Redesigning a minibinder against a LysR substrate-binding domain

The target is the substrate-binding portion of a LysR regulatory protein from the Pseudomonas syringae group: MAVEKLVPQLGAFRAMHPGIVLRLLGDHQYSSLSSCQSDLCIRFSRPVESGIVARRIGTASFSFYCARFYLEERHPEHYEFIAYDNELMSDSQNGWLRNIVGERPFVLEAKTVELQIRAAETGVGIALLPSFAVEANSRLCRVELSAPLEVDVWLGVHEDLRAVASIQAAMNYVESCYR

The starting design is a minibinder of 71 residues: MDRSPYRVRLSEERRPDPSGRSIYTDTISLNGRPIIERSYRDPEADSPEAFARFVRAALDLVAAYAEARRQ

Modelled complex:
């Protein structure tokens, strides 16, 4: 519930803070050989990197989704899955996922929720997605493979940026969306 | 843990453009090596059909590679 308030407001956030790069579920807009290039990041596990200040801002509910047509001619033992980069999920979350999926294959990896959604829309497989990101998406339907996975949502910032006024304002704005 | 010998990854890179817009490059890699790429400037004009063809072409290449390795 609380996380669902952030997604509709991302447009407003970007308008108010155009110089701040907000990354949902890791780096999806800019890739370099170096570390994170974002001012603020939102993750589904506690950031453990040195120099990152993080606080829990809410929860998200993950379920399995695929293109509406994917299920029409496919037996569940022939389901194929789209995986996240393992570095973004905890060991327990990965264990849970593997228990549900079983021996069925992961046919594609994608780092971000956005890429997962785009891939799932093509009908290449089933993605594990936060409900807040897909509730308005008519191209995807939920697949009943499990109860939802509930995860904590974390807001992180590099400690060198913590005192910057615009960053402080953006952090307060994002956190208020989850209260 | 995923132990598949064929790790297929979809990634997207955004590069700044002097005009103030961005160039997006989608890359599909097999075991860390790029096998197919595409680029575009206007993500709102990006066709879902073109994206689907891009992804399927890459998966077809992976399947062909895997079959050849089994020979």
């Amino acid at each position: 519930m609380a996380v669902e308030k952030l997604v509709p407001q991302l447009g407003a956030f970007r308008a108010m803070h155009p110089g701040i790069v907000l990354r949902l579920l890791g780096d999806h807009q800019y890739s370099s050989l170096s570390s994170c290039q974002s001012d603020l990041c939102i993750r589904f596990s506690r950031p453990v990197e040195s120099g990152i200040v993080a606080r829990r801002i809410g929860t998200a509910s993950f379920s399995f989704y695929c293109a509406r047509f994917y299920l029409e001619e496919r037996h569940p033992e022939h389901y194929e899955f789209i995986a996240y980069d393992n570095e973004l999920m905890s060991d327990s979350q990965n264990g849970w996922l593997r228990n549900i999926v079983g021996e069925r294959p992961f046919v594609l990896e994608a780092k971000t929720v956005e890429l997962q959604i785009r891939a799932a829309e093509t009908g290449v497989g089933i993605a594990l997605l936060p409900s807040f990101a897909v509730e308005a998406n008519s191209r995807l339907c939920r697949v009943e493979l499990s109860a939802p996975l509930e995860v904590d949502v974390w807001l992180g910032v590099h400690e060198d940026l913590r005192a910057v006024a615009s960053i402080q304002a953006a952090m307060n704005y994002v956190e208020s969306c989850y209260r | 843990m995923d132990r598949s010998p064929y790790r297929v990854r979809l990634s997207e890179e955004r590069r700044p453009d002097p005009s103030g817009r961005s160039i997006y490059t989608d890359t599909i890699s097999l075991n860390g090596r790029p096998i197919i790429e595409r680029s575009y400037r206007d993500p709102e004009a990006d066709s879902p059909e073109a994206f689907a063809r891009f992804v399927r072409a890459a998966l077809d290449l992976v399947a062909a590679y895997a079959e050849a390795r089994r020979q």

The site takes in a target loop from E103 to K111, a helix bearing L115, R118, A119 and T122, and V124 just beyond it, with acidic E80 and D85 nearby. The binder lays its first strand along the loop and sets its helix against target T122 and V124. All structures and binding changes here are computed, and none is measured in a laboratory. Each variant is made from, and compared with, the incumbent, the best design so far.

The first variant changes V to A at position 55, where the binder's helix packs against target V124. Predicted affinity decreases sharply, and no reliable pose emerges. Alanine is probably too short to fill the nonpolar space between the proteins.

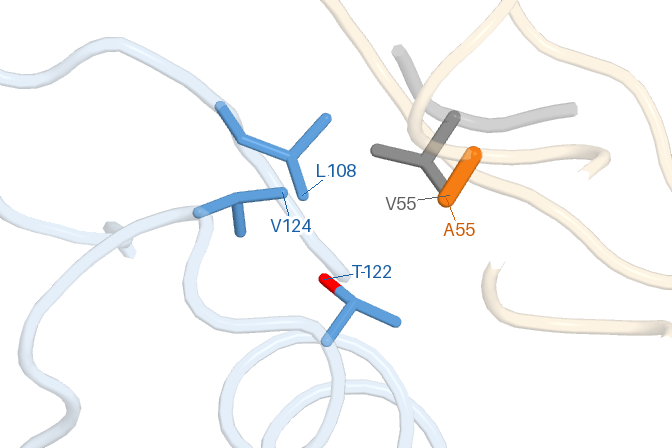
V to A at binder position 55 beside target L108, T122 and V124, with the old side chain gray, the new one orange and target residues blue. The close-ups each come from a single predicted structure, whose polar contacts are dashed; the text counts only contacts that most of the models share.

The next variant pairs D to W at position 2 with E to D at position 13. Binder D2, in the opening loop, lies near the like charge of target E109, while E13, on the first strand, has no lasting contact. Computed binding goes up, and this becomes the incumbent. The pose shifts, with W2 lying across target A83 and F106 through E109, and D13 only grazing target Q37. Trading charge repulsion for a broad aromatic contact is the likelier cause, although the changes are not tested apart.

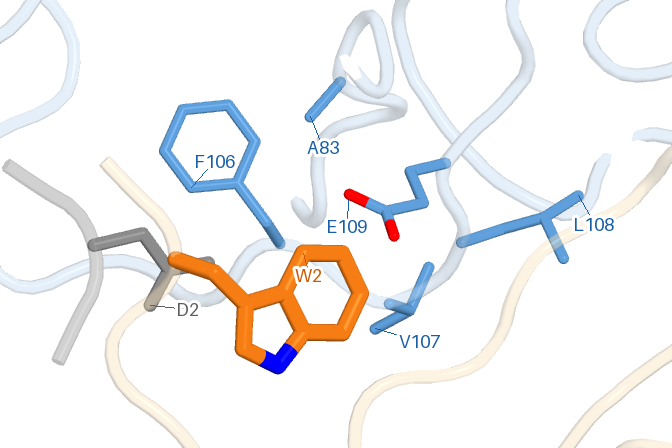
D to W at position 2, with target A83 and F106 through E109.

At position 10, L becomes F. This first-strand leucine touches target L108 and L115 and makes a backbone hydrogen bond to target E109. The result is a large decrease in predicted affinity, with no dependable pose. A rigid ring may be too bulky to fit while the backbones stay paired.

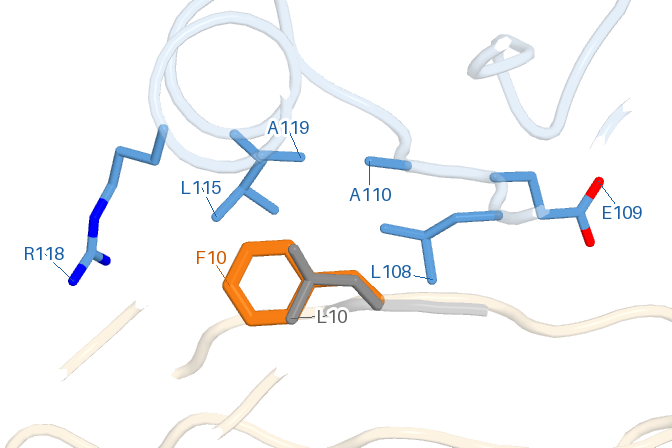
L to F at position 10, overlaid on the incumbent's pose near target L108, A110 and L115.

R to H at position 56 alters a helix residue that has no persistent target contact in the current pose. Predicted affinity increases, and the change is kept. Binder H56 hydrogen bonds to the backbone of target T122 and packs against target V124. The compact ring plausibly holds both contacts more steadily than a long, flexible arginine.

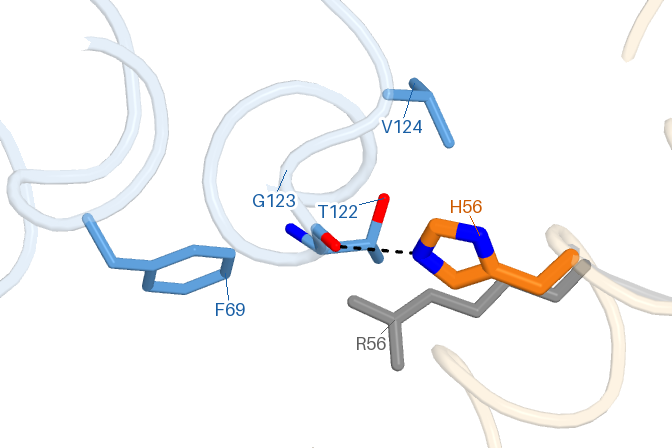
R to H at position 56, with target T122, G123 and V124.

Another variant changes L to V at position 10, the leucine against target L108 and L115. Computed binding is essentially unchanged, so leucine stays. Valine preserves the backbone bond and the L108 contact, and touches target A110 instead of L115. The position seems to accept a smaller aliphatic group more readily than a ring.

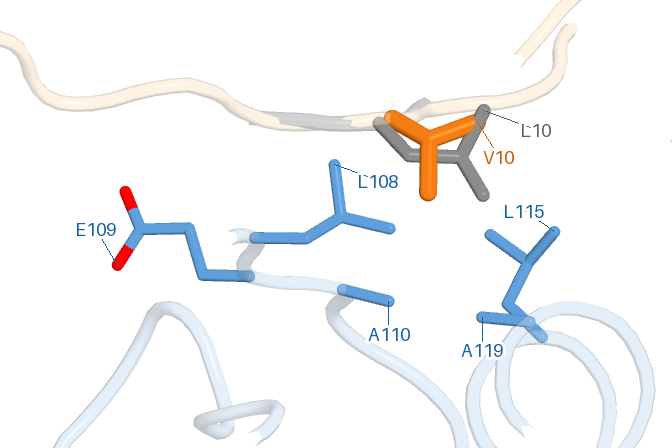
L to V at position 10, with target L108, A110 and L115.

Position 55 then goes from V to Y. In the incumbent, this valine only brushes target L108, T122 and V124. Computed binding goes down steeply, and the complex cannot be placed with confidence. Tyrosine probably overfills the space, and its hydroxyl may lack a partner there.

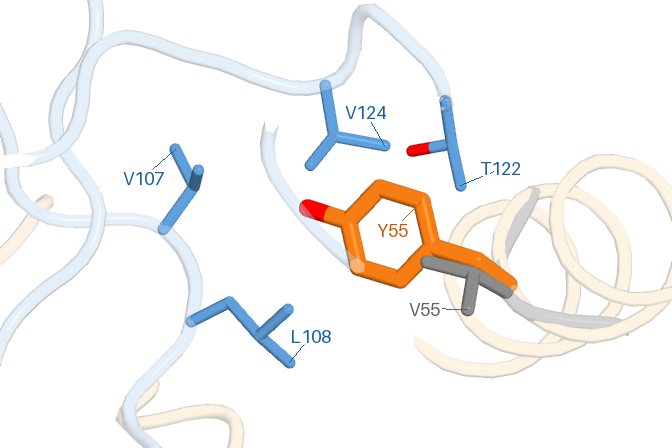
V to Y at position 55, overlaid on the incumbent's pose near target L108, T122 and V124.

Two first-strand changes come together, R to E at position 9 and E to I at position 12. Binder R9 forms salt bridges with target D85 and E109, and binder E12 rests on target L115. Predicted affinity decreases greatly. The new residues still touch E109 and L115 respectively, but the salt bridges are gone. Placing an acid among acids is a likely cost, though the isoleucine may contribute.

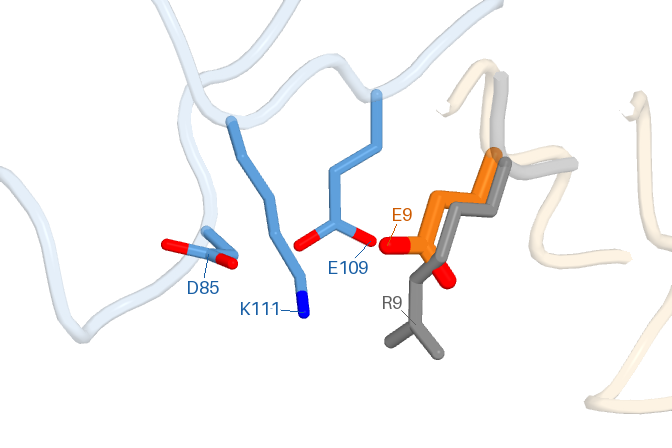
R to E at position 9, with target D85, E109 and K111.

W to H at position 2 replaces the ring that covers target A83 and F106 through E109. Computed binding goes down. Histidine finds no stable contact, and the pose shifts, bringing binder V55 against target V124. This single change supports the inference that tryptophan's large nonpolar face matters.

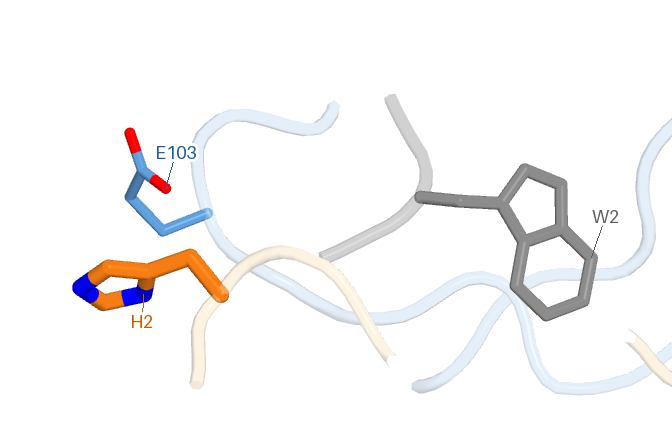
W to H at position 2 near target E103, with the incumbent overlaid on the new pose.

One variant combines W to D at position 2, V to I at position 8, S to E at position 39 and H to R at position 56. Binder W2 covers the target loop, V8 touches target L108 and bonds to the E109 backbone, and H56 meets target T122 and V124. S39, on the third strand, has no regular contact. A large drop in predicted affinity follows, without a credible pose. Losing the tryptophan and histidine probably hurts, but this variant cannot apportion the loss.

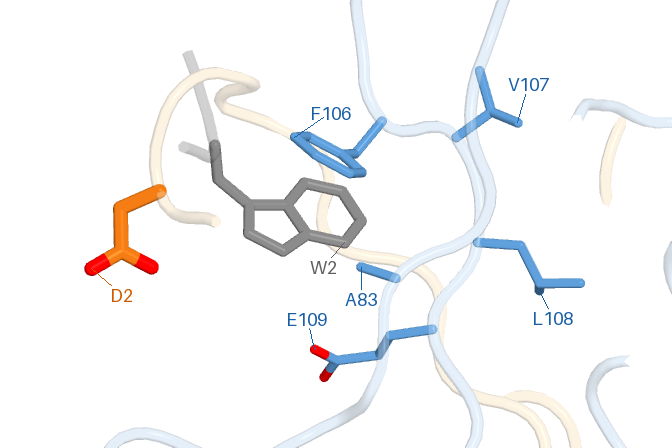
W to D at position 2, overlaid on the incumbent's pose near target A83 and F106 through E109.

V to A at position 55 is tried on the present incumbent, whose valine lightly touches target L108, T122 and V124. Again computed binding goes down sharply and no reliable pose is found. So light a contact hardly explains this, and the valine may also support the binder's own fold.

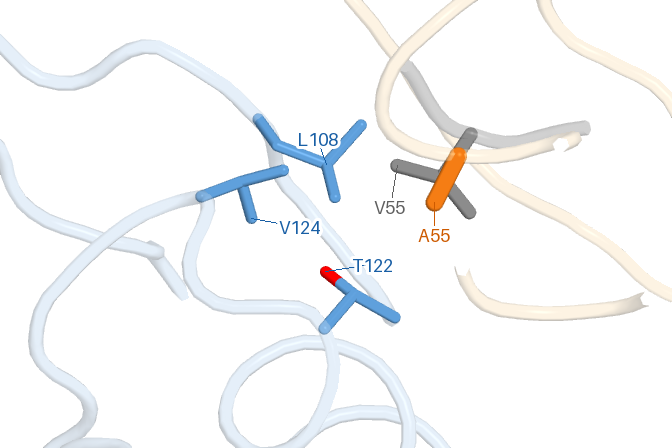
V to A at position 55, overlaid on the incumbent's pose near target L108, T122 and V124.

The following variant changes L to I at position 10, E to Y at position 12, D to P at position 46 and F to S at position 51. Binder L10 and E12 meet target L115, loop residue D46 forms a salt bridge with target R118, and helix residue F51 lies against target R118 and T122. Predicted affinity decreases markedly, leaving no trustworthy pose. Losing the ring and the salt bridge could each matter, as could crowding along the strand.

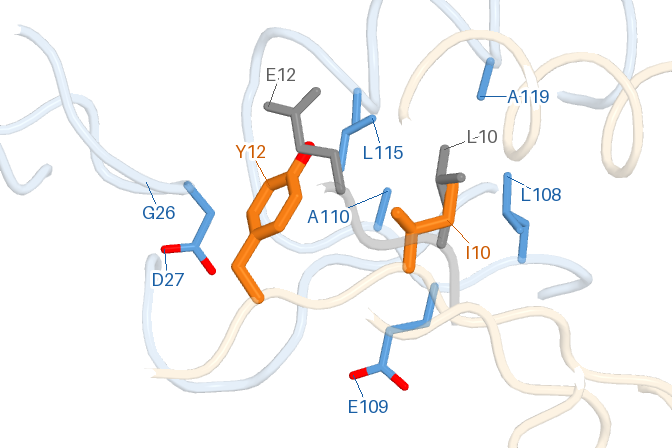
L to I at position 10 and E to Y at position 12, with target residues including L108, A110 and L115.

V to T at position 8 puts a hydroxyl on the strand residue that touches target L108 and pairs with the E109 backbone. Computed binding holds about level, and valine is retained. Threonine keeps both contacts in a shifted pose, suggesting that its similar size and branching suffice.

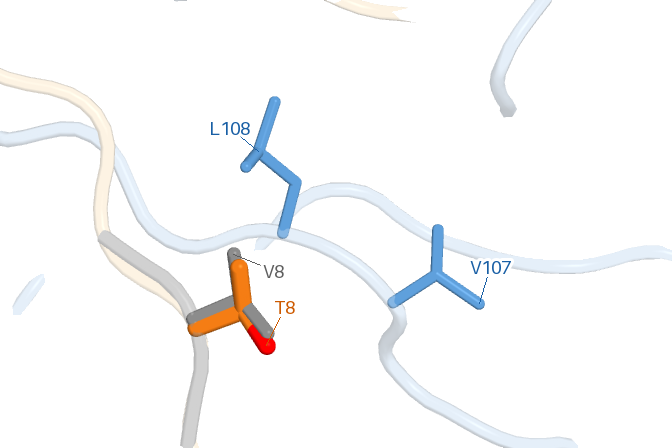
V to T at position 8 near target V107 and L108, with the incumbent overlaid on the new pose.

Next come W to N at position 2, on the target loop, and A to R at position 64, a helix position without steady contact. Predicted affinity decreases. Asparagine touches target F106 and bonds to its backbone, while arginine finds no partner. The pose also shifts, putting binder E12 near the like charge of target E114. A small polar contact appears a poor substitute for tryptophan, though the arginine's effect is not isolated.

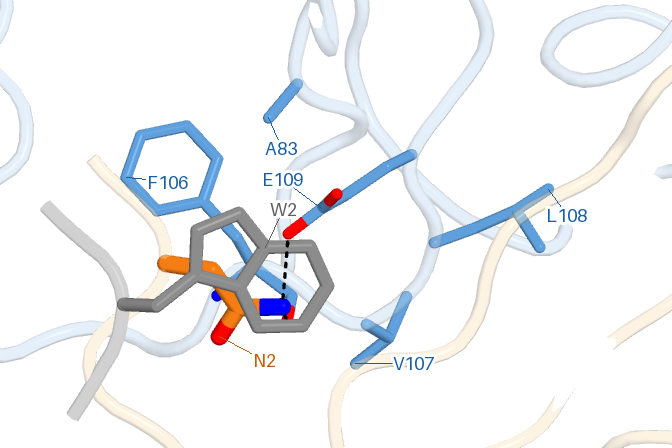
W to N at position 2, with target A83 and F106 through E109.

V to I at position 8 is paired with H to R at position 56, altering the contacts with target L108 and with target T122 and V124. Computed binding goes down a long way, and no convincing pose remains. An earlier incumbent differs from this variant only in having V8, so the loss of the pose points to isoleucine. Its extra carbon may crowd the strand pairing.

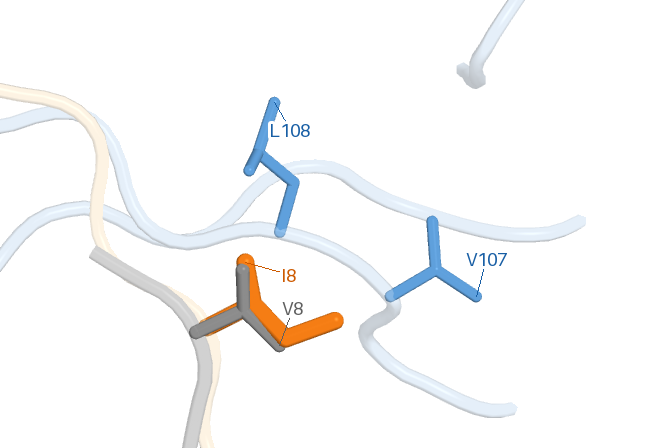
V to I at position 8, with target V107 and L108.

A further variant changes R to H at position 7 and A to Y at position 52. Binder R7, in the opening loop, forms a salt bridge with target E109, and A52, in the helix, touches target T122. The pair decreases predicted affinity. In a shifted pose, H7 hydrogen bonds to E109 and Y52 still meets T122. The lost charge pairing or the added bulk could be responsible.

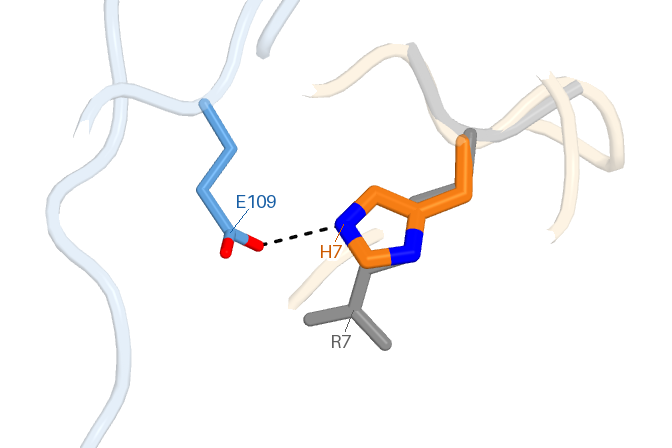
R to H at position 7 near target E109, with the incumbent overlaid on the new pose.

Another set comprises P to G at position 5, D to Y at position 26, P to F at position 48 and V to L at position 55. Neither proline has a steady target contact. Binder D26, on the second strand, grazes target R118, and V55 brushes target L108, T122 and V124. Computed binding goes up, giving a new incumbent.

Binder Y26 now packs on target L115 and hydrogen bonds to R118, F48 lies against target E121, T122 and R139, and L55 reaches target A119 and V124. G5 makes no contact, but binder M1 gains a backbone bond to target F106, and binder R3 a salt bridge with target E80. Binder D46 loses its salt bridge with target R118, while binder R38 no longer sits near that like charge. Broader packing and a freer opening loop plausibly help, but no single change can claim the gain.

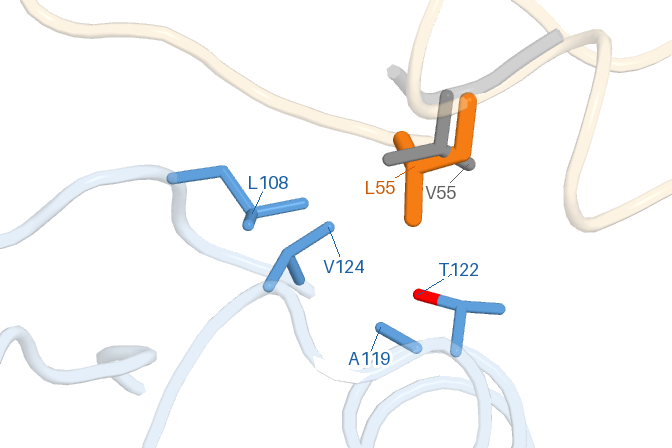
V to L at position 55, with target L108, A119, T122 and V124.

R to T at position 9 replaces the arginine that pairs with target D85 and packs on target E109. Predicted affinity scarcely moves, and arginine stays. Threonine barely reaches E109, and binder R7 loses its packing there. The D85 salt bridge thus seems dispensable in this design, so the earlier loss with glutamate may reflect repulsion or the accompanying isoleucine.

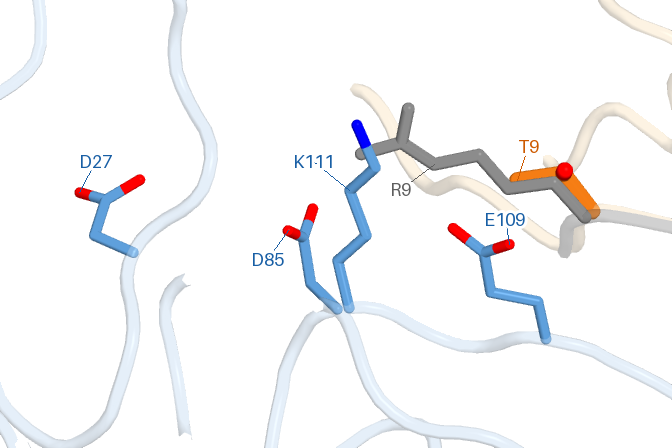
R to T at position 9, with target D85, E109 and K111.

The best design carries W2, G5, D13, Y26, F48, L55 and H56 as its changes. It has a confidently modelled interface and far higher predicted affinity than the start: MWRSGYRVRLSEDRRPDPSGRSIYTYTISLNGRPIIERSYRDPEADSFEAFARFLHAALDLVAAYAEARRQ

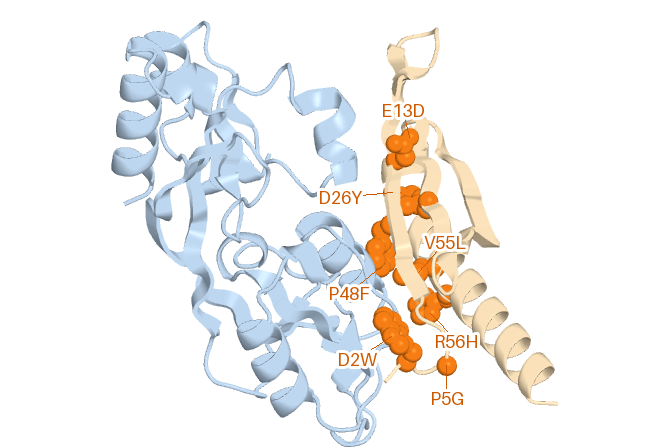
The final complex, with the target pale blue, the binder pale orange and the changed side chains as orange spheres.

Along the target loop, the predictions favor tryptophan at binder position 2 over smaller polar residues, and a first strand paired with the backbone of target E109. That strand accepts valine or threonine at position 8 and leucine or valine at position 10, but isoleucine at 8 and phenylalanine at 10 are best avoided. Near target D85 and E109, they favor keeping R7 and avoiding an acid at position 9, though both lessons come from combined changes.

Around target T122 and V124, the predictions favor histidine at binder position 56 and a medium aliphatic side chain at 55, where alanine and tyrosine both fare badly. Aromatic residues at binder positions 26, 48 and 51 cover the target helix in the best model, although their separate contributions remain untested.